The target is a CoA-binding domain-containing protein from Bacteroidota.

Target sequence: MKKTTLVIGASLNESRYSNKAIRLLVENEINTLAIGIKEGEVSDVHICVEKELFENIDTVTLYINPIIQKGYYDYILSLKPVRVIFNPGTENNEFIEILKSNNILVEEACTLVLLSTNQYN

Starting minibinder sequence: MSRLQRLMAELLLIFQRNSGANSRDAARLYQLLDDGDDRAAEAFAGEFAGRMSGSTWRRFERLLDEYFEEWREANR

Structure prediction before any mutation:
Amino acid sequence: MKKTTLVIGASLNESRYSNKAIRLLVENEINTLAIGIKEGEVSDVHICVEKELFENIDTVTLYINPIIQKGYYDYILSLKPVRVIFNPGTENNEFIEILKSNNILVEEACTLVLLSTNQYN
Amino acid sequence: MSRLQRLMAELLLIFQRNSGANSRDAARLYQLLDDGDDRAAEAFAGEFAGRMSGSTWRRFERLLDEYFEEWREANR
Repeated sequence: MKKTTLVIGASLNESRYSNKAIRLLVENEINTLAIGIKEGEVSDVHICVEKELFENIDTVTLYINPIIQKGYYDYILSLKPVRVIFNPGTENNEFIEILKSNNILVEEACTLVLLSTNQYN
Repeated sequence: MSRLQRLMAELLLIFQRNSGANSRDAARLYQLLDDGDDRAAEAFAGEFAGRMSGSTWRRFERLLDEYFEEWREANR
């Protein structure tokens, strides 16, 4: 059964790492969902602008800074993901402790490196 | 998987496993490889050369040269 990844901080700008991440996730045949500030599509993945009630999220990968993350704490917890990945520049000790106390795995890593090296799982 | 993708994977794995690099260091190397910045990639990885065996570093350097040759061909 394919595991689903939700990209938060998705961008239509191809130079942004969140855009590259969506493209590489799709290339690796990973079910991919996306939330960002501007609606559109990247590799046939629709970027939602609202906090949609997605189900069966295995991994949330963050491309939003800690300030913006504060508005996402409850939403991400409600998704009950197995893992949250903090990409470089998104590390947030407060949220990391919240996630750990809710038995959610935390990984401080670059999603693109994990995908490129077959470490994403 | 393209040859460029395979070379990048091998470079990142050698780096992660042999250099004492953390996840930020690995992300930095990824960025330099993806941007095609051979001088910056060589300089950055070189900061970690002393943590590798001599044979591992020589293999890494050869692969890095191969990667950027392939990168330049792909971006003609």

All structures and changes in binding described here are computed predictions, and none has been measured.

The first step, D38E in helix 3 of the binder, leaves the modelled interaction essentially unchanged. Neither aspartate nor glutamate makes a lasting contact with the target, so the swap only lengthens an acidic side chain away from the interface. The starting design remains the baseline, the best design so far, on which each new swap is made and judged.

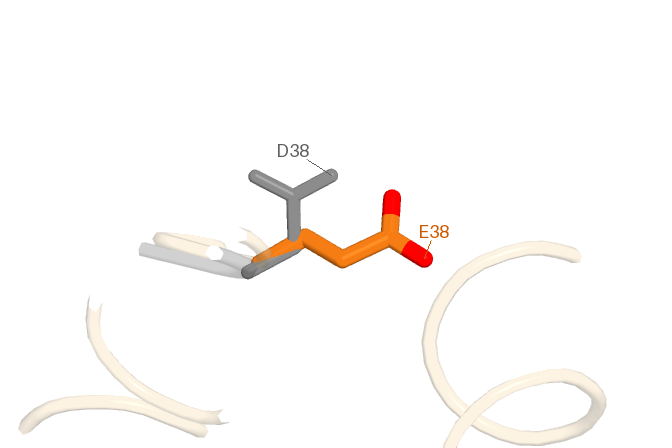
The D38E swap, with no target residue near enough to draw; close-ups show the old side chain in gray, the new one in orange and target residues in blue. These views use one predicted model apiece and draw its polar contacts as dashes; the text follows the consensus of the predictions, so the two can differ.

Q16G, in helix 1, is computed to be unfavorable. The glutamine forms a hydrogen bond with target Q119, whereas glycine has no side chain to reach across. Elsewhere, binder S23 settles against target A109 and binder Y30 loses touch with target V113. The missing bond is a plausible cause, and glycine may also loosen the helix. The swap is discarded.

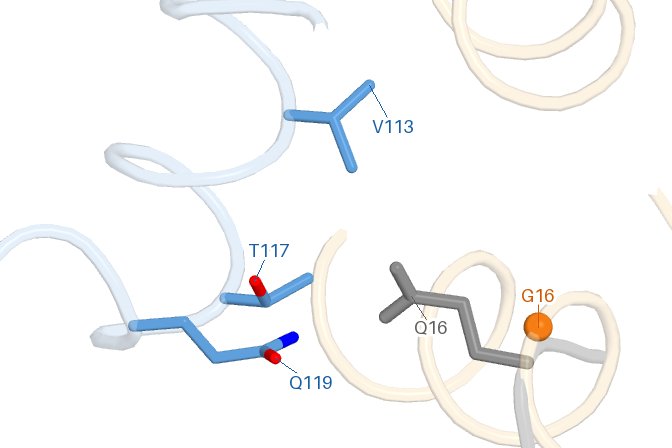
Q16G beside target V113, T117 and Q119.

With L13G, about a turn earlier in the same helix, the modelled interaction gets weaker. Leucine rests against target T117, which glycine only grazes. Threonine offers a methyl group as well as a hydroxyl, so the loss probably reflects the removal of nonpolar packing. The baseline keeps L13.

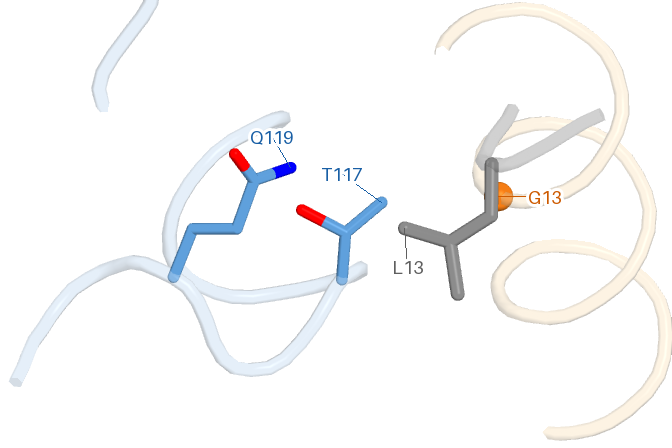
L13G with target T117 and Q119.

A26S, in helix 2, is computed to be about neutral. Serine lies against target V113 just as alanine does. The site appears to have room for a hydroxyl, although a valine side chain offers it no hydrogen bond in return. The alanine stays.

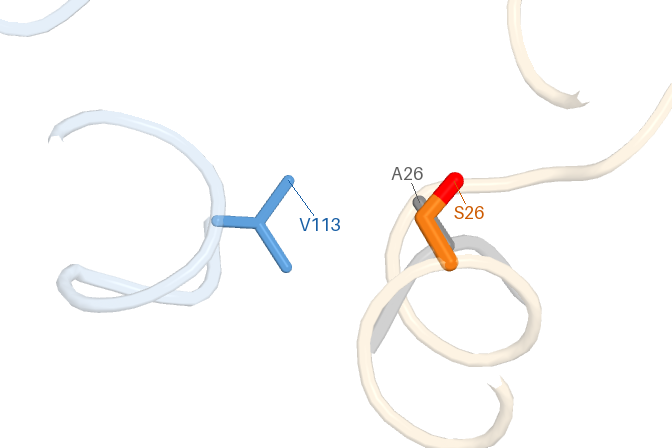
A26S next to target V113.

The next step, A9V in helix 1, is computed to be strongly unfavorable. Alanine only brushes target S116 and T117, yet with valine the binder can no longer be placed on the target with confidence. A light contact need not mean spare room: the branched side chain may crowd the approach of the two helices, though without a reliable structure this is conjecture. A9 is retained.

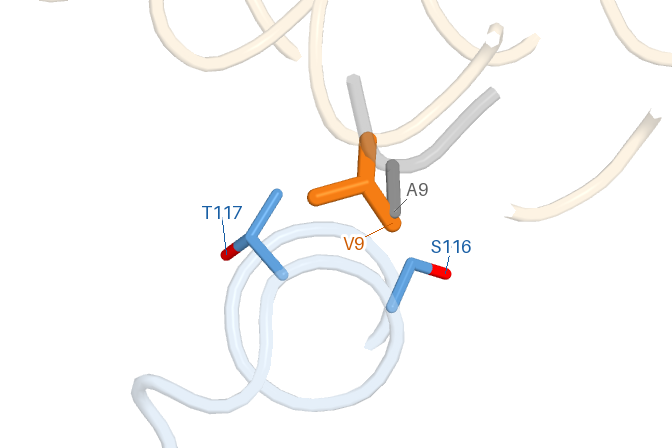
A9V near target S116 and T117.

When L13F is introduced, the modelled interaction gets much weaker. Although larger than leucine, phenylalanine makes only glancing contact with target T117. Binder D35 gains a salt bridge to target K20, while binder Y30 comes away from target V113. Since glycine also loses the packing at position 13, the site seems to depend on leucine's shape, which extra hydrophobic bulk cannot replace. The swap is dropped.

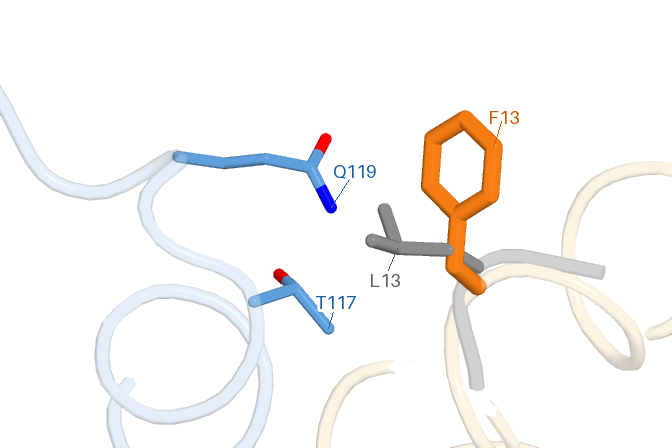
L13F alongside target T117 and Q119.

L12A, at the neighbouring position in helix 1, is computed to be highly unfavorable. Like L13, this leucine sits against target T117, and the alanine variant has no dependable bound arrangement. The two leucines plausibly cover the threonine together, with a methyl group too short to do its share. The baseline is unchanged.

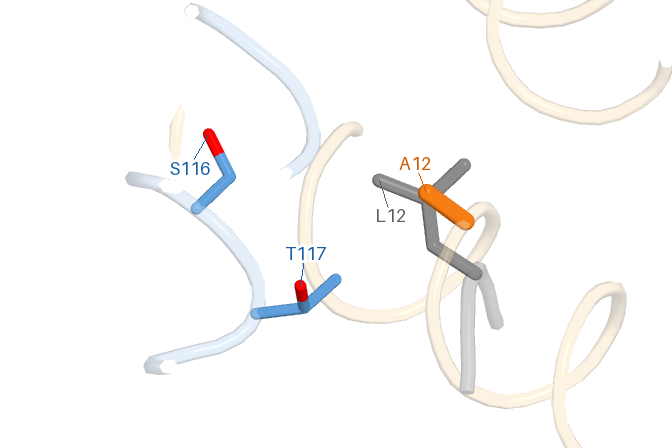
L12A with target S116 and T117.

In helix 2, Y30S makes the modelled interaction far weaker. The tyrosine lies across target L112 and V113, a hydrophobic patch on a helix, and with serine the binder's placement becomes uncertain. Serine keeps a hydroxyl but gives up the ring, which suggests that the patch needs a large surface to cover it. Y30 stays.

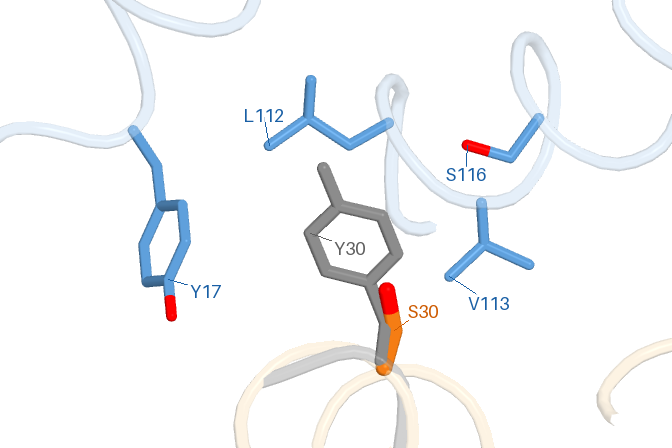
Y30S laid onto the earlier design's pose, with target Y17, L112, V113 and S116.

Back in helix 1, Q16S is computed to be very unfavorable. The hydrogen bond to target Q119 disappears, serine finds no stable partner, and binder Y30 again loses target V113. Polarity alone appears insufficient without glutamine's reach. The contacts do not explain why serine fares worse than glycine, and the swap is set aside.

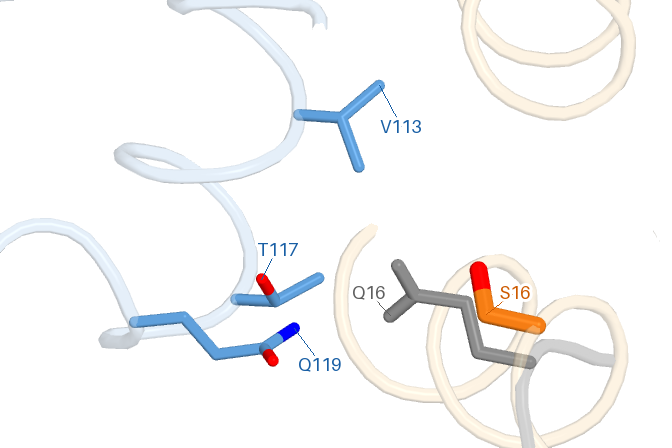
Q16S near target V113, T117 and Q119.

The modelled interaction gets much weaker with Y30M. In place of the tyrosine's contact with target L112 and V113, there is no confidently predicted complex. Methionine is sizeable and hydrophobic, so this result and that of serine together point to a need for something more specific, perhaps the flat, rigid ring. The baseline again keeps its tyrosine.

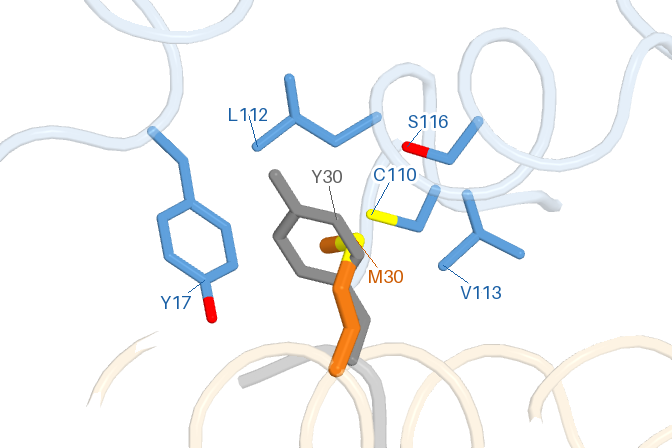
Y30M among target Y17, C110, L112, V113 and S116.

R24N, early in helix 2, is computed to be unfavorable. Arginine leans on target P88 and forms a salt bridge with target E91, both loop residues. The shorter, neutral asparagine scarcely reaches the proline and cannot form the bridge. Length and charge are lost together, so either may account for the result. R24 is kept.

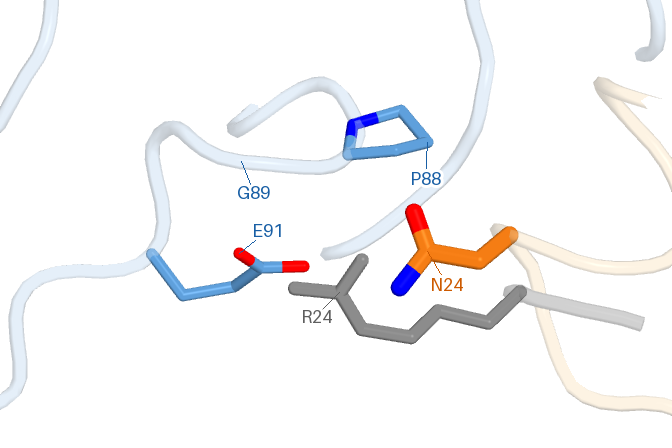
R24N facing target P88, G89 and E91.

Q16H leaves the modelled interaction far weaker. Whereas glutamine bonds to target Q119, the histidine variant cannot be positioned reliably. Histidine can also donate and accept hydrogen bonds, but its ring holds those groups in a different geometry, which may not fit here. The swap is not carried forward.

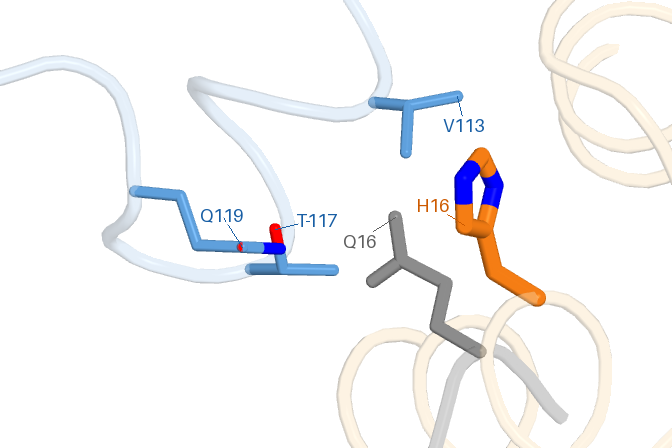
Q16H with target V113, T117 and Q119.

Q31V, in helix 2, is computed to be favorable. Glutamine both touches target Y17 and hydrogen-bonds to it, while valine keeps only the packing. Binder D35 gains a salt bridge to target K20, though binder R24 loses its bridge to target E91 and binder Y30 its contact with target V113. The hydrogen bond at position 31 thus seems dispensable, perhaps because a nonpolar group is cheaper to bury against an aromatic ring than an amide that must shed water. The V31 design becomes the baseline.

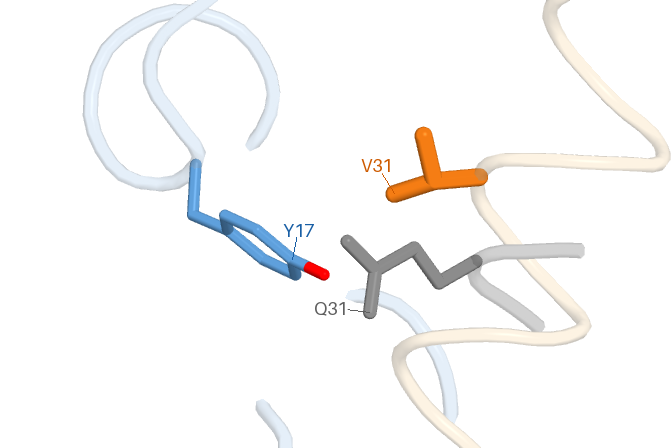
Q31V next to target Y17.

On this baseline, Q16A makes the modelled interaction weaker. Alanine gives up the hydrogen bond to target Q119 and holds no contact of its own, although binder A27 now meets target Y17. Because alanine suits helices well, helix destabilization is an unlikely common explanation for the losses at position 16. The absence of glutamine's bond fits them better, and Q16 remains.

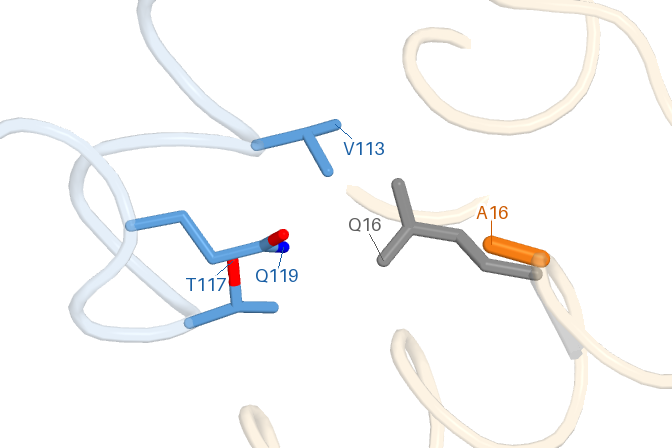
Q16A beside target V113, T117 and Q119.

V31F produces no clear change in the modelled interaction. Phenylalanine keeps the contact with target Y17 and extends to target L112. Binder Y30 regains target V113, but the bridge from binder D35 to target K20 is lost. These changes may offset one another, and the position evidently accepts a larger hydrophobic group. Valine stays in the baseline.

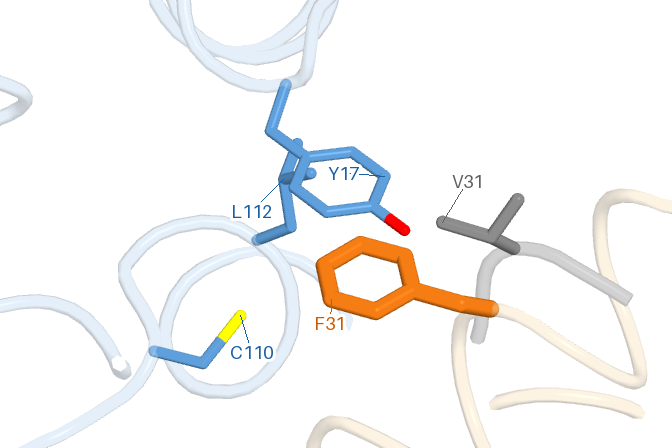
V31F with target Y17, C110 and L112.

Further along helix 2, D34P is computed to be strongly unfavorable. The aspartate's salt bridge to target K20 vanishes, proline makes no persistent contact, and neighbouring binder D35 loses its own bridge to that lysine. Proline removes a charge and also lacks the backbone hydrogen that a helix uses for bonding, so local distortion may compound the electrostatic loss. The swap is rejected.

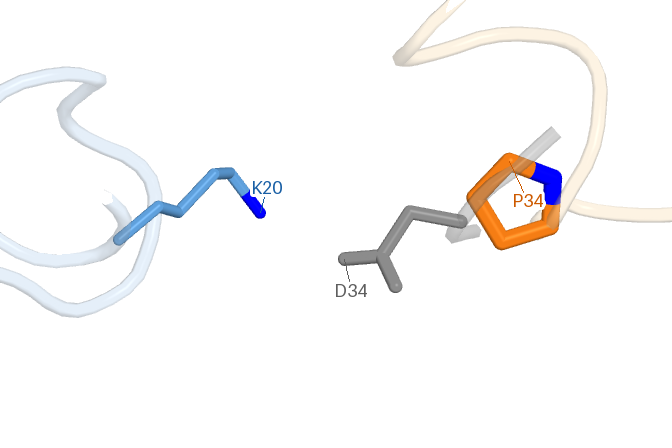
D34P near target K20.

With L13T in helix 1, the modelled interaction gets weaker. Threonine, shorter and more polar than leucine, only skims target T117. Glycine, phenylalanine and threonine thus all lose the same close contact, supporting the inference that leucine's particular length and shape suit this site. The baseline retains L13.

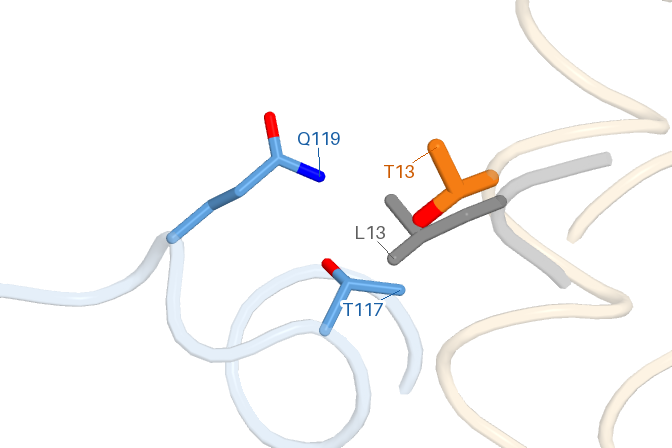
L13T beside target T117 and Q119.

V31M, in helix 2, is computed to be favorable. Methionine preserves valine's packing against target Y17 and also reaches target K20, while binder A27 comes into contact with Y17. Its long, flexible side chain can plausibly follow both the aromatic ring and the hydrocarbon part of the lysine. Unlike phenylalanine, it leaves the salt bridge from binder D35 intact. M31 is carried into the baseline.

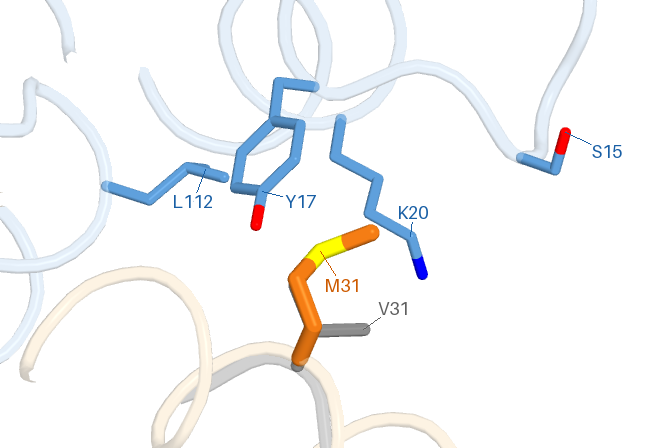
V31M among target S15, Y17, K20 and L112.

With S23Y, early in helix 2, the modelled interaction gets stronger. The serine, which bonds to the backbone of target E108 in the starting design, rests against target A109 in the current baseline. Tyrosine spreads over target P88, E91, E108 and A109 and forms a hydrogen bond with E91. Binder R24 recovers its salt bridge to that glutamate, while binder A27 parts from target Y17. The ring probably fills space between loop and strand that serine leaves open, while still offering a polar group to the acid. The swap is kept.

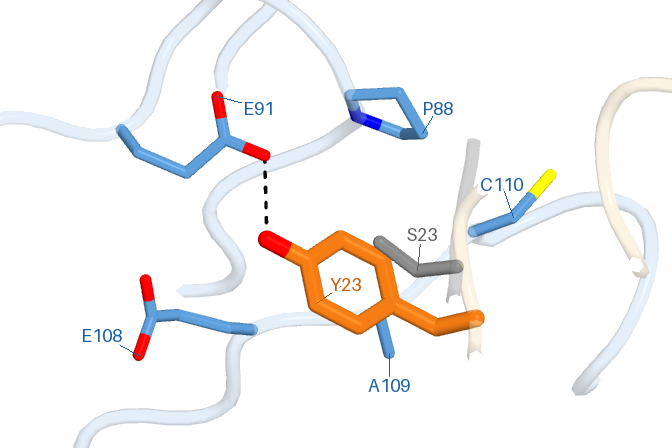
S23Y with target P88, E91, E108, A109 and C110.

The best design overall therefore differs from the start by S23Y and Q31M, the latter reached by way of valine. Its modelled interaction is much stronger than that of the starting design, and its interface is predicted with confidence.

Final sequence: MSRLQRLMAELLLIFQRNSGANYRDAARLYMLLDDGDDRAAEAFAGEFAGRMSGSTWRRFERLLDEYFEEWREANR

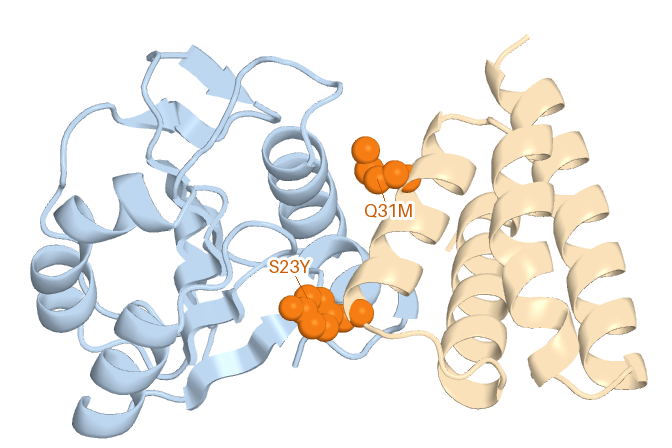
The whole final complex, with the target in pale blue, the binder in pale orange and the side chains changed by S23Y and Q31M as orange spheres.

Taken together, the predictions favor a binder that meets this target with helices 1 and 2. On helix 1, they favor leucines at positions 12 and 13 against target T117, a glutamine at 16 to reach target Q119, and a small residue at 9. Binder Q5 also hydrogen-bonds to target E27, though no swap tests its importance.

On helix 2, the predictions favor tyrosine at 23 to span target P88, E91, E108 and A109, a long, positive arginine at 24 beside P88 and E91, and tyrosine at 30, which in the final design lies against target L112 and S116. Position 31 does best with a nonpolar side chain, particularly a flexible methionine that meets both target Y17 and K20, while aspartates at 34 and 35 pair with that lysine's charge. Binder A26 and A27 sit against target V113 and C110, with serine tolerated at 26 and position 27 untested.

The predictions argue against cutting back L12, replacing L13 with a smaller or an aromatic residue, giving up the side chains of Q16, R24 or Y30, adding a branch at position 9, or putting proline at 34. The computed gains come from keeping these features and fitting positions 23 and 31 more closely to the target surface they already face.